A threonine ends the target sequence, and in the starting complex both antibody chains close around it. The target is a DUF4258 domain-containing protein from a Chloroflexota bacterium, and the binder is an antibody Fv. All structures and binding effects here are computed rather than measured, and they may be mistaken.

Target sequence: MVEGGELRYSRHANERMAAQGITREMVAAALSAPDVTVEGDTATEYNTPVGDRMMRVVVATRRDPRIVVTVYWLET

Starting design: VH: EVQLVESGGGLVQPGGSLRLSCAASGYTSDDNYMNWVRQAPGKGLEWVGMIMERVGNTRYNQKFKDRFTISVDKSKNTLYLQMNSLRAEDTAVYYCARDDLSDNGGTMYYWGQGTLVTVSS VL: DIQMTQSPSSLSASVGDRVTITCRASKTLYKTLAWYQQKPGKAPKLLIYSASSLQSGVPSRFSGSGSGTDFTLTISSLQPEDFATYYCQQDAFRQVTFGQGTKVEIK

Computed backbone of the complex, before any changes:
């Protein structure tokens, strides 16, 4: 159960979310039903549309509970 | 101002290896993606891969994943591209490019001048 | 994954002409698209991000439009320094993809 699993947020991610108006609900939705998932060696990237923009959530994959490393809007 | 300078290009035989460097200056944050983009003579731009400097996560164009490795030495502000098993079709100018994740991401605003790699017998 | 197709591949135009270049994506990008200019022997230069946002320092004769799958770069009055190759770019999917490029040449 991906959405039901515990998520923690890095200080960096919390700061960006506050500055960008990104809520934890938006992040949870993106992680539960992402448009694109790209697995890397130290993190997984989740891209999902939010309105007319794309949001990227970066999650460290070697941590339990999972840690949201950063979140930002894609401009390309 | 951010500056990027590639080096390490040159002539190499097929099957050989080469490591490219990209020295970065003019910034102090590791909140960025660093990219390698190549361009064969007379051809378009082709993305090679990227690394998120802060956490070391890499993404590759699938066609290069088994031969090319991207790394960063944060103490030297230097990005590397290790290229192995080189082929003639790898002949190109290799650019490094920085996506500065100040607020938003996905764009490559800062580019180096490029370094030429020629793979030829 | 995603295909990015630019039209035309090349065009010839005169100083003062209005030039339009299109980029078509095989899947919706919403507004997540950038345009770059590249002159011979030089690195690409970012012009437009988020489909229509003008990068700082880029002349206002450049504009971008579109969302979804069809995007347009327009130069309202072509200047001598605008003869170059133009690329669209996306990073919303598994790989970063550039269009194949559009070369704008003097007529």
């Amino acid at each position: 159960m991906v959405e039901g699993g515990e998520l923690r947020y890095s200080r960096h991610a919390n700061e960006r979310m506050a500055a960008q108006g990104i809520t934890r609900e938006m992040v949870a939705a993106a992680l539960s039903a992402p448009d694109v998932t790209v697995e890397g060696d130290t993190a997984t990237e989740y891209n999902t549309p939010v309105g007319d923009r794309m949001m990227r959530v970066v999650v460290a994959t070697r941590r339990d509970p999972r840690i949201v490393v950063t979140v930002y809007w894609l401009e390309t | 101002e951010v500056q990027l300078v590639e080096s390490g290009g040159g002539l190499v035989q097929p099957g050989g290896s080469l490591r490219l460097s990209c020295a970065a200056s003019g910034y102090t944050s590791d909140d960025n993606y660093m990219n390698w983009v190549r361009q064969a003579p007379g051809k378009g731009l082709e993305w090679v891969g990227m690394i998120m400097e802060r956490v070391g996560n890499t993404r590759y164009n699938q066609k290069f994943k088994d031969r090319f490795t991207i790394s960063v030495d944060k103490s030297k502000n230097t990005l590397y591209l290790q290229m192995n098993s080189l082929r003639a079709e790898d002949t190109a100018v290799y650019y490094c490019a920085r996506d500065d994740l100040s607020d938003n991401g996905g764009t490559m605003y800062y580019w180096g001048q490029g370094t030429l790699v020629t793979v030829s017998s | 994954d995603i295909q990015m197709t630019q039209s035309p591949s090349s065009l010839s135009a005169s100083v003062g002409d209005r030039v339009t270049i299109t980029c078509r994506a095989s899947k919706t990008l919403y507004k997540t698209l950038a345009w770059y200019q590249q002159k011979p022997g030089k690195a690409p230069k970012l012009l437009i991000y988020s489909a229509s946002s003008l990068q700082s320092g880029v002349p206002s004769r450049f504009s971008g439009s579109g969302s979804g799958t069809d995007f347009t770069l327009t130069i309202s009055s072509l200047q001598p320094e605008d003869f170059a190759t133009y690329y669209c770019q996306q990073d919303a999917f598994r790989q970063v993809t550039f269009g194949q490029g559009t070369k704008v040449e003097i007529k």

Binder residues are marked VH or VL and numbered sequentially along each chain; unmarked residues are the target's. Each mutant is made from and compared with the baseline, the best design so far.

Is binding gained or reduced with VH Gly56→Leu / VH Thr107→Gly? Greatly reduced, by prediction. VH Thr107 rests against Glu75 and Thr76, and glycine has no side chain to fill that space. VH Gly56 only grazes Asp41 and Thr42. The mutant has no reliable docked structure, so blame cannot be assigned, and the starting design remains the baseline.

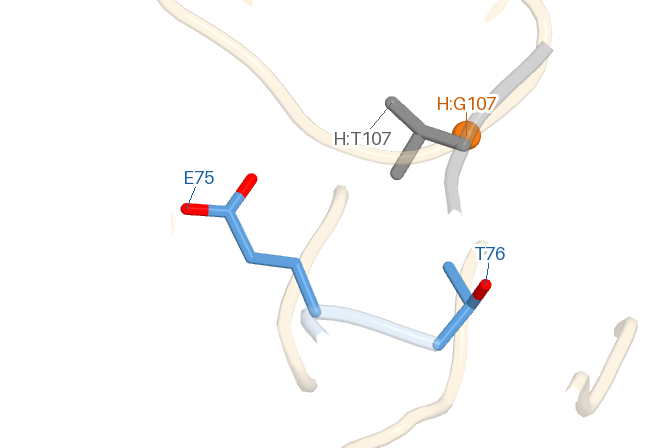
VH Thr107→Gly near Glu75 and Thr76, overlaid on the baseline pose, with the old residue gray, the new one orange and the target's residues blue. Throughout, dashed lines are the polar contacts of just the one model drawn; some don't hold up in repeat predictions, and the text doesn't count them.

True or false: relative to the baseline, VL Lys31→Tyr / VL Leu33→Val would favor binding? False; it is predicted to disfavor binding strongly. VL Lys31 holds Asp52 through a salt bridge and a backbone hydrogen bond, while VL Leu33 hardly reaches the target. No convincing complex emerges. Losing the charge pair is a plausible cause, though valine may also contribute.

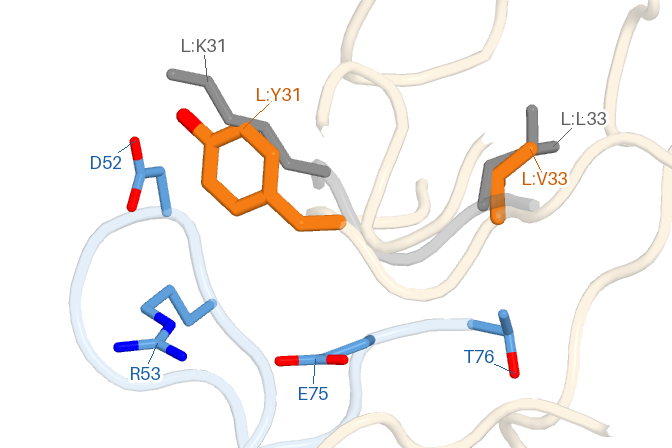
VL Lys31→Tyr / VL Leu33→Val on the baseline pose, with Asp52, Arg53, Glu75 and Thr76.

Put plainly, does VL Ser50→Glu / VL Phe93→Leu help or harm binding? It harms predicted binding severely. VL Ser50 bonds backbone to backbone with Glu75, and VL Phe93 leans on Val36. The mutant's placement is uncertain, but a glutamate beside Glu75 could be repelled, and leucine may cover Val36 less well than an aromatic ring.

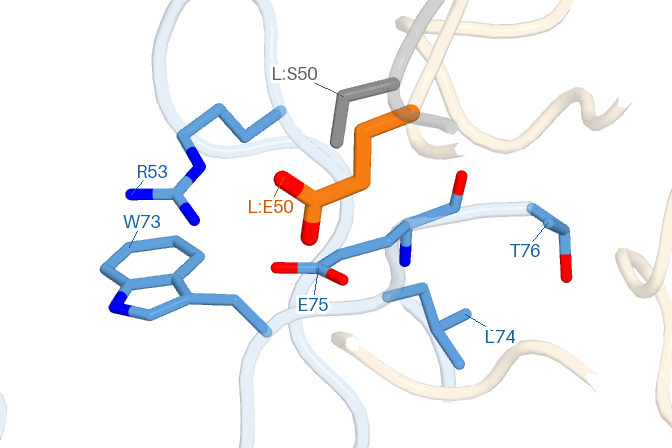
VL Ser50→Glu on the baseline pose, near Arg53 and the stretch from Trp73 to Thr76.

Does VL Thr32→Asn / VL Leu33→Phe weaken or strengthen binding? It weakens modelled binding sharply, leaving no dependable pose. VL Thr32 nestles against Met54, Leu74 and Thr76, a largely nonpolar patch that probably suits its methyl group better than an amide. The bulkier phenylalanine next door might also distort CDR-L1.

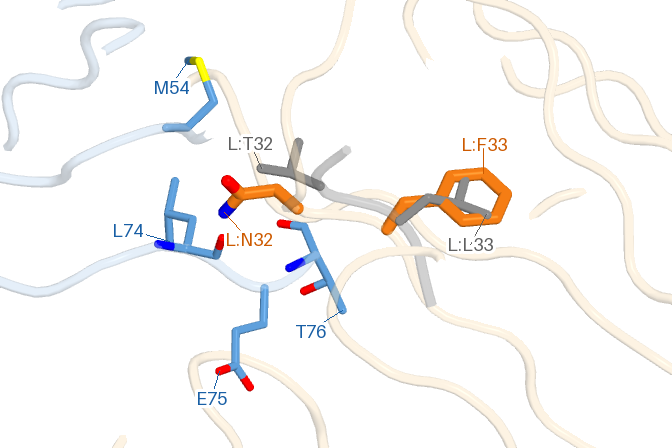
VL Thr32→Asn / VL Leu33→Phe on the baseline pose, with Met54, Leu74, Glu75 and Thr76.

Does VH Asp103→Ile / VH Gly106→Pro make a better binder? No, predicted binding is about the same, and neither mutation is kept. Proline trades the backbone hydrogen bond from VH Gly106 to Thr76 for contact with Tyr72 and Leu74, and VH Gly105 loses its bond to Glu75. VH position 103 stays peripheral, while VH Tyr33 gains a hydrogen bond to Tyr72. Gains and losses appear to cancel.

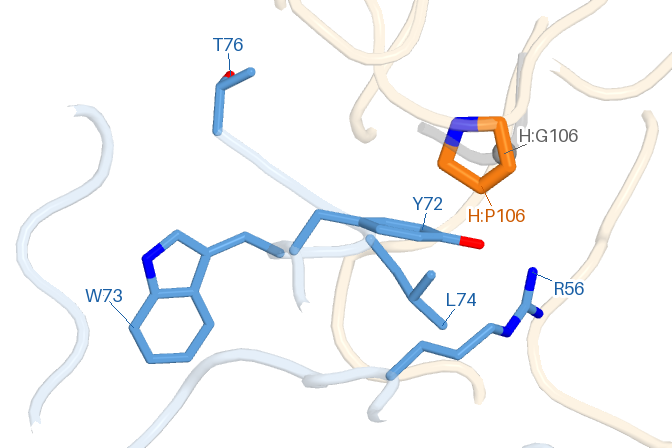
VH Gly106→Pro among Arg56, Tyr72, Trp73, Leu74 and Thr76.

After VL Tyr49→Gly / VL Ser50→Thr, does the antibody bind more or less avidly? Far less avidly, the prediction suggests. Both original residues engage Glu75, the framework tyrosine by packing and the serine through its backbone. Removing the ring and adding a branch beside it could disturb both contacts, although the mutant cannot be placed well enough to tell.

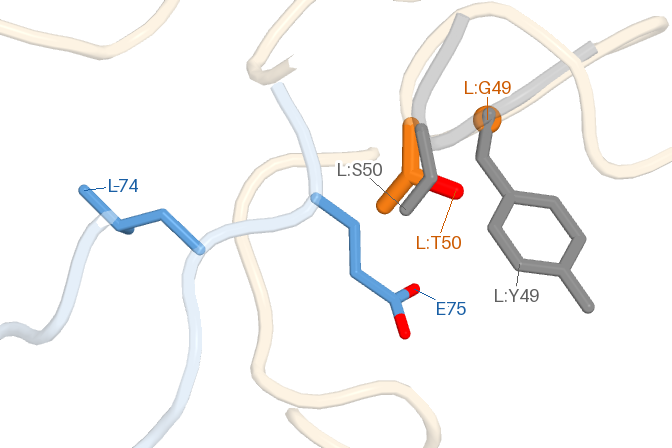
VL Tyr49→Gly / VL Ser50→Thr on the baseline pose, beside Leu74 and Glu75.

Is binding gained or reduced with VH Thr107→Ala / VL Ser50→Pro? Reduced, as computed, and the binding mode becomes unclear. Alanine offers Glu75 and Thr76 less surface than threonine does. Proline lacks an amide hydrogen and constrains the chain, so it may spoil the backbone bond between VL Ser50 and Glu75.

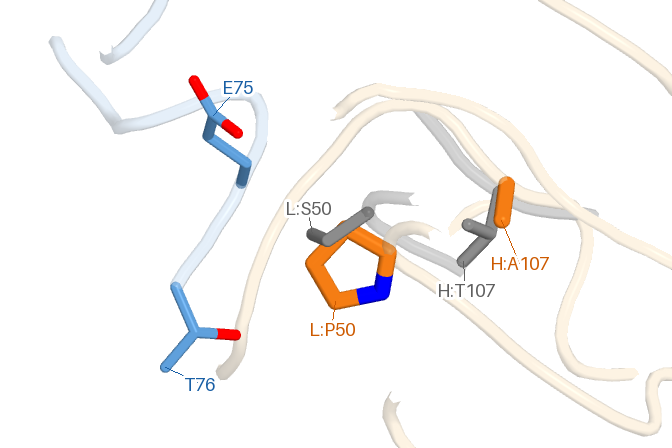
VH Thr107→Ala / VL Ser50→Pro with Glu75 and Thr76.

True or false: VL Leu29→Lys / VL Tyr49→Lys would favor binding? False; it is expected to disfavor it. Lysine might seem a natural partner for Glu75, but it replaces the tyrosine ring lying against that residue, and no trustworthy pose shows a salt bridge. VL Leu29 merely brushes Met54, so any harm there may come through the shape of its loop.

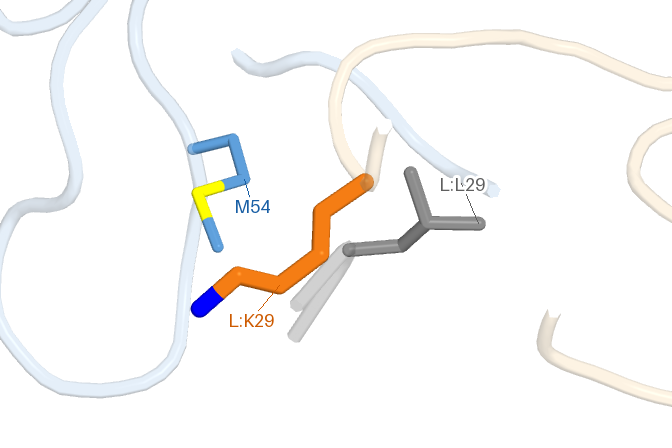
VL Leu29→Lys near Met54.

In plain terms, does VH Gly56→Gln / VL Asp91→Glu help or harm? It does great harm to predicted binding, with no settled complex. VL Asp91 forms a salt bridge with Arg56, and its backbone bonds to both Arg56 and Thr76. Glutamate keeps the charge but adds a carbon, which may misalign that network. The glutamine's share is unknown.

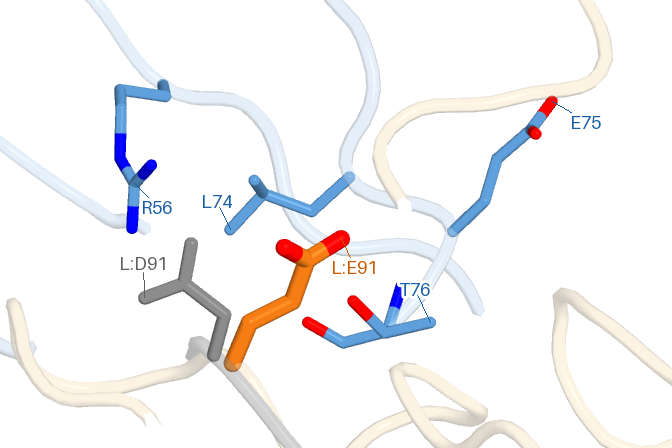
VL Asp91→Glu on the baseline pose, with Arg56, Leu74, Glu75 and Thr76.

Does VH Val55→Ile / VH Leu101→Pro weaken or strengthen binding? It strengthens modelled binding, and this mutant becomes the baseline. Isoleucine keeps valine's backbone bond to Thr42 and meets Val69 with a larger nonpolar group. Proline gives up leucine's contacts with Arg16 and Tyr72, while VH Asn104 gains a hydrogen bond to Gln20 and VH Met52 shifts from Thr70 to Val58. Fuller packing or a stiffer CDR-H3 could explain the gain.

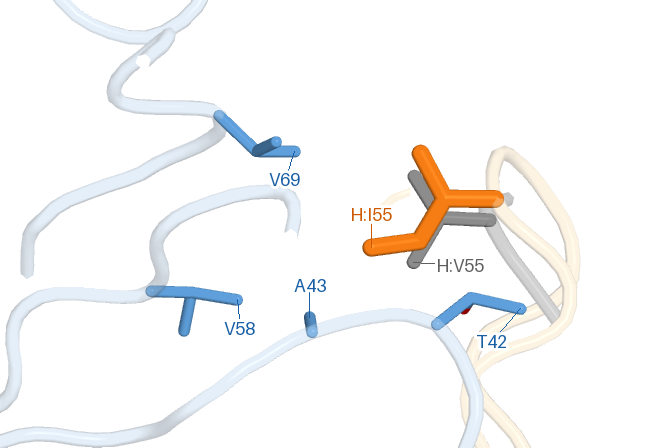
VH Val55→Ile among Thr42, Ala43, Val58 and Val69.

Does VL Tyr30→Asn / VL Asp91→Asn make a better binder? No, a much worse one by prediction, and its position on the target is unresolved. VL Tyr30 spreads across Pro49, Asp52 and Met54, an area asparagine is probably too small to cover. The other mutation removes the charge that pairs with Arg56. Either loss could be costly.

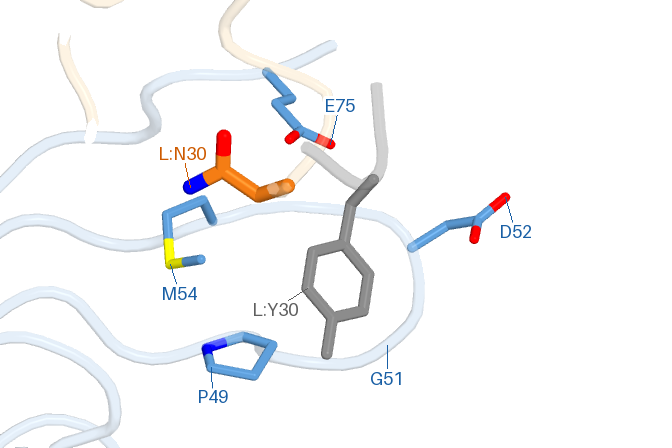
VL Tyr30→Asn with Pro49, Gly51, Asp52 and Met54.

After VH Gly56→Asp, does the antibody bind more or less avidly? More avidly, it seems from the prediction, and the aspartate is carried forward. Like glycine, it only skims Asp41 and Thr42. Elsewhere, VH Asp31 gains a hydrogen bond to Thr70 and VL Tyr30 leaves Asp52. This lone mutation earns the credit, but its own contacts do not explain why. It also shows that the earlier mutants at this position need not have suffered just from losing glycine.

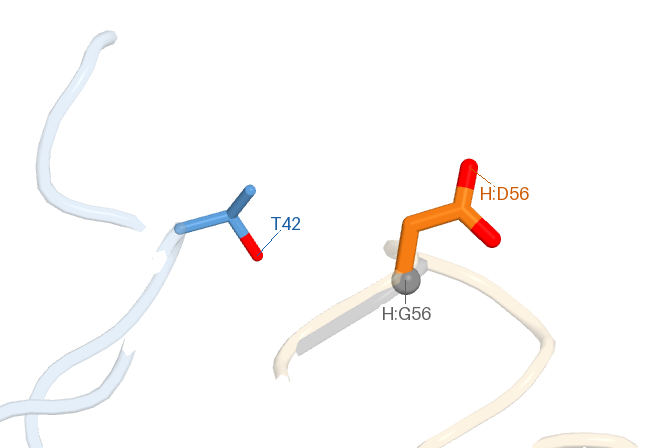
VH Gly56→Asp beside Thr42.

Is binding gained or reduced with VL Leu33→Val / VL Gln89→Thr? Heavily reduced, as computed, with no credible docking. VL Gln89 reaches Thr76 with a hydrogen bond, and threonine is probably too short to do so. However, VL Leu33→Val has now appeared in two poor mutants, so it may carry a cost of its own.

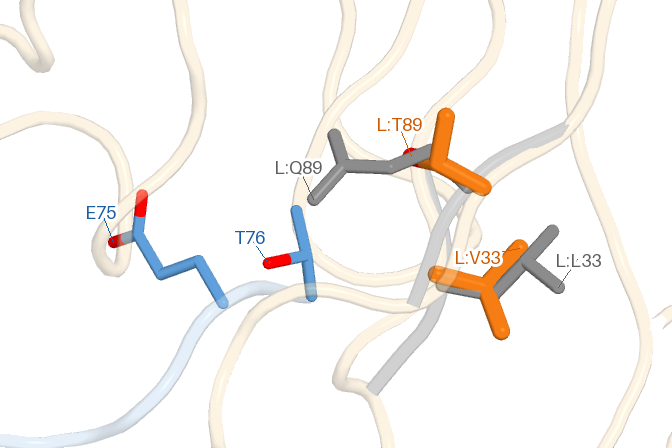
VL Leu33→Val / VL Gln89→Thr on the baseline pose, with Glu75 and Thr76.

True or false: VL Ala92→Leu would favor binding? False; predicted binding falls. Leucine touches Val36, Asn47 and Met54, but alanine's backbone hydrogen bond to Asn47 disappears. VH Tyr33 and VH Arg59 also stop packing against Glu45, as does VL Lys31 against Asp52. The added bulk seems to buy local contact by displacing the wider interface.

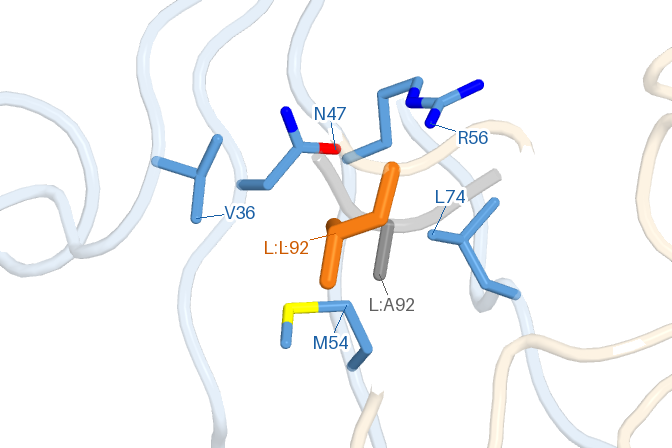
VL Ala92→Leu among Val36, Asn47, Met54, Arg56 and Leu74.

Simply put, does VH Arg54→Leu / VL Arg94→Gln help or harm? It helps predicted binding, and both mutations join the baseline. VH Arg54 bonds to the backbone of Val69, whereas leucine lies against His12. VL Arg94 bonds to the backbone of Thr37, whereas glutamine bonds to that of Glu39 and rests on Val38. Neither arginine has a salt bridge to the target, so shorter, neutral residues may fit at less cost. The gain comes even though VL Gln89 loses its hydrogen bond to Thr76.

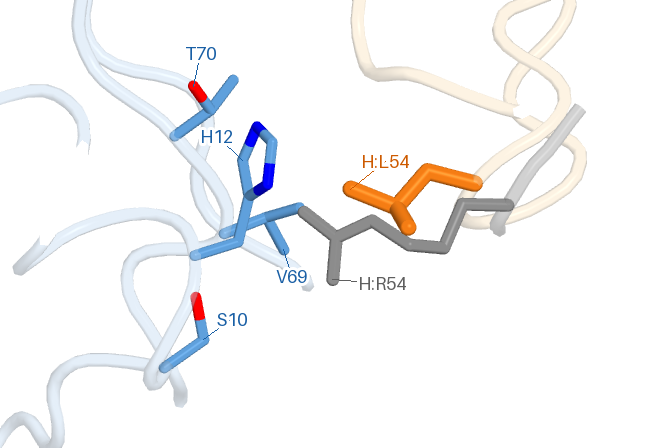
VH Arg54→Leu with Ser10, His12, Val69 and Thr70.

Does VH Met52→Tyr / VH Ser102→Leu weaken or strengthen binding? It weakens modelled binding greatly. Tyrosine keeps methionine's contact with Val58 and adds Thr70, and leucine reaches Arg16 and Gln20 where serine has no lasting partner. Yet VH Asp31 loses its hold on Thr70, and VH Arg59 its packing against Glu45. The rigid ring may crowd its neighbors, though the leucine could equally be responsible.

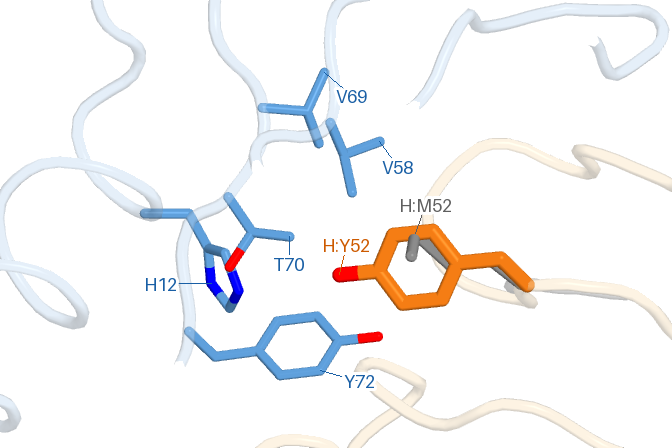
VH Met52→Tyr among His12, Val58, Val69, Thr70 and Tyr72.

Does VH Thr107→Arg / VL Leu33→Ile make a better binder? Yes, by prediction, and it becomes the baseline. Arginine preserves the packing against Glu75 and Thr76 and adds a salt bridge to Glu75. Isoleucine loses a backbone bond to Thr76 that VL Leu33 makes in the preceding baseline, but VL Thr32 regains contact with Thr76. VH Pro101 also picks up a backbone bond to Arg16. The new charge pair is a likely contributor, though neither mutation is tested alone.

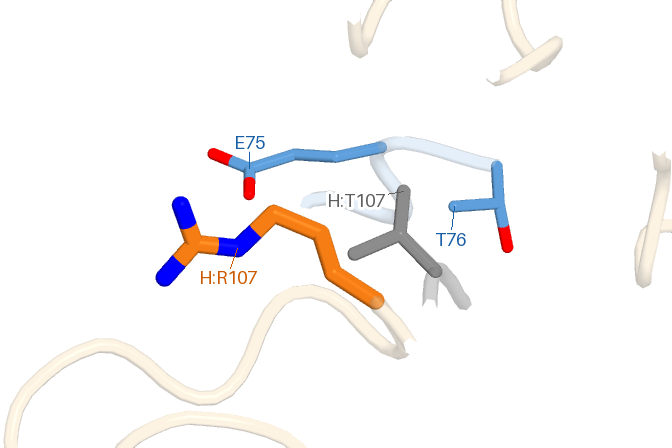
VH Thr107→Arg beside Glu75 and Thr76.

After VH Leu54→Asn / VL Lys31→Pro, does the antibody bind more or less avidly? Much less avidly, as modelled, so the baseline stands. Asparagine abandons leucine's contact with His12 and only grazes Val69. Proline loses lysine's packing and salt bridge with Asp52 and finds no replacement. Each chain gives up a foothold, and both losses probably matter.

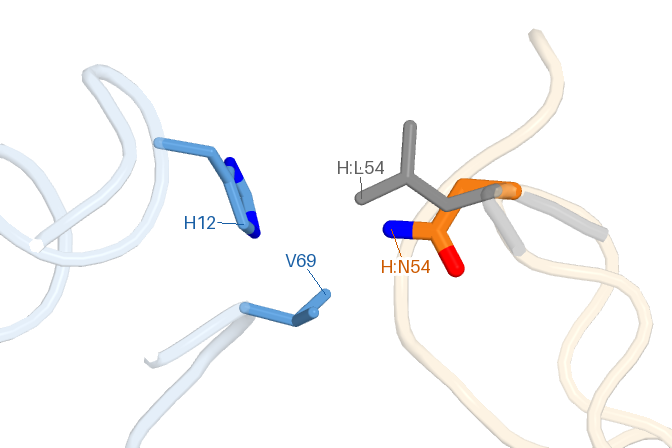
VH Leu54→Asn near His12 and Val69.

The best design overall carries VH Arg54→Leu / VH Val55→Ile / VH Gly56→Asp / VH Leu101→Pro / VH Thr107→Arg / VL Leu33→Ile / VL Arg94→Gln. It is predicted to bind far better than the start, with a confidently modelled interface.

Final design: VH: EVQLVESGGGLVQPGGSLRLSCAASGYTSDDNYMNWVRQAPGKGLEWVGMIMELIDNTRYNQKFKDRFTISVDKSKNTLYLQMNSLRAEDTAVYYCARDDPSDNGGRMYYWGQGTLVTVSS VL: DIQMTQSPSSLSASVGDRVTITCRASKTLYKTIAWYQQKPGKAPKLLIYSASSLQSGVPSRFSGSGSGTDFTLTISSLQPEDFATYYCQQDAFQQVTFGQGTKVEIK

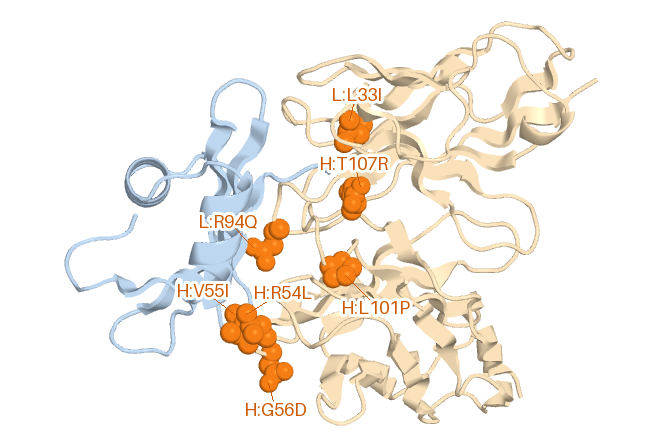
The whole final complex, with the target pale blue, the binder pale orange and the side chains that differ from the start as orange spheres.

The predictions favor a binder that encloses the target's Glu75 and Thr76. That means a long, positive side chain at VH 107, an aromatic ring at VL 49, threonine at VL 32, and backbone hydrogen bonds from VH Gly105, VH Gly106 and VL Ser50. Salt bridges surround this grip: VL Lys31 with Asp52, VL Asp91 with Arg56 and, though untested by mutation, VH Asp31 with Arg16 and VH Arg59 with Glu45.

In CDR-H2 they favor medium-sized nonpolar residues at VH 52, 54 and 55, facing Val58, His12 and Val69, along with aspartate at VH 56 and the retained VH Asn57, which bonds to the backbone from Asp41 to Ala43. Proline suits VH 101, a neutral amide suits VL 94, and VL 92 is best kept small.

They disfavor designs that strip the rings from VL 30, 49 or 93, shrink VH 107, replace VL Lys31, VL Ser50 or VL Asp91, or add bulk at the expense of existing hydrogen bonds. Only the preferences at VH 56 and VL 92 rest on single mutations; the other tested preferences are inferred from pairs.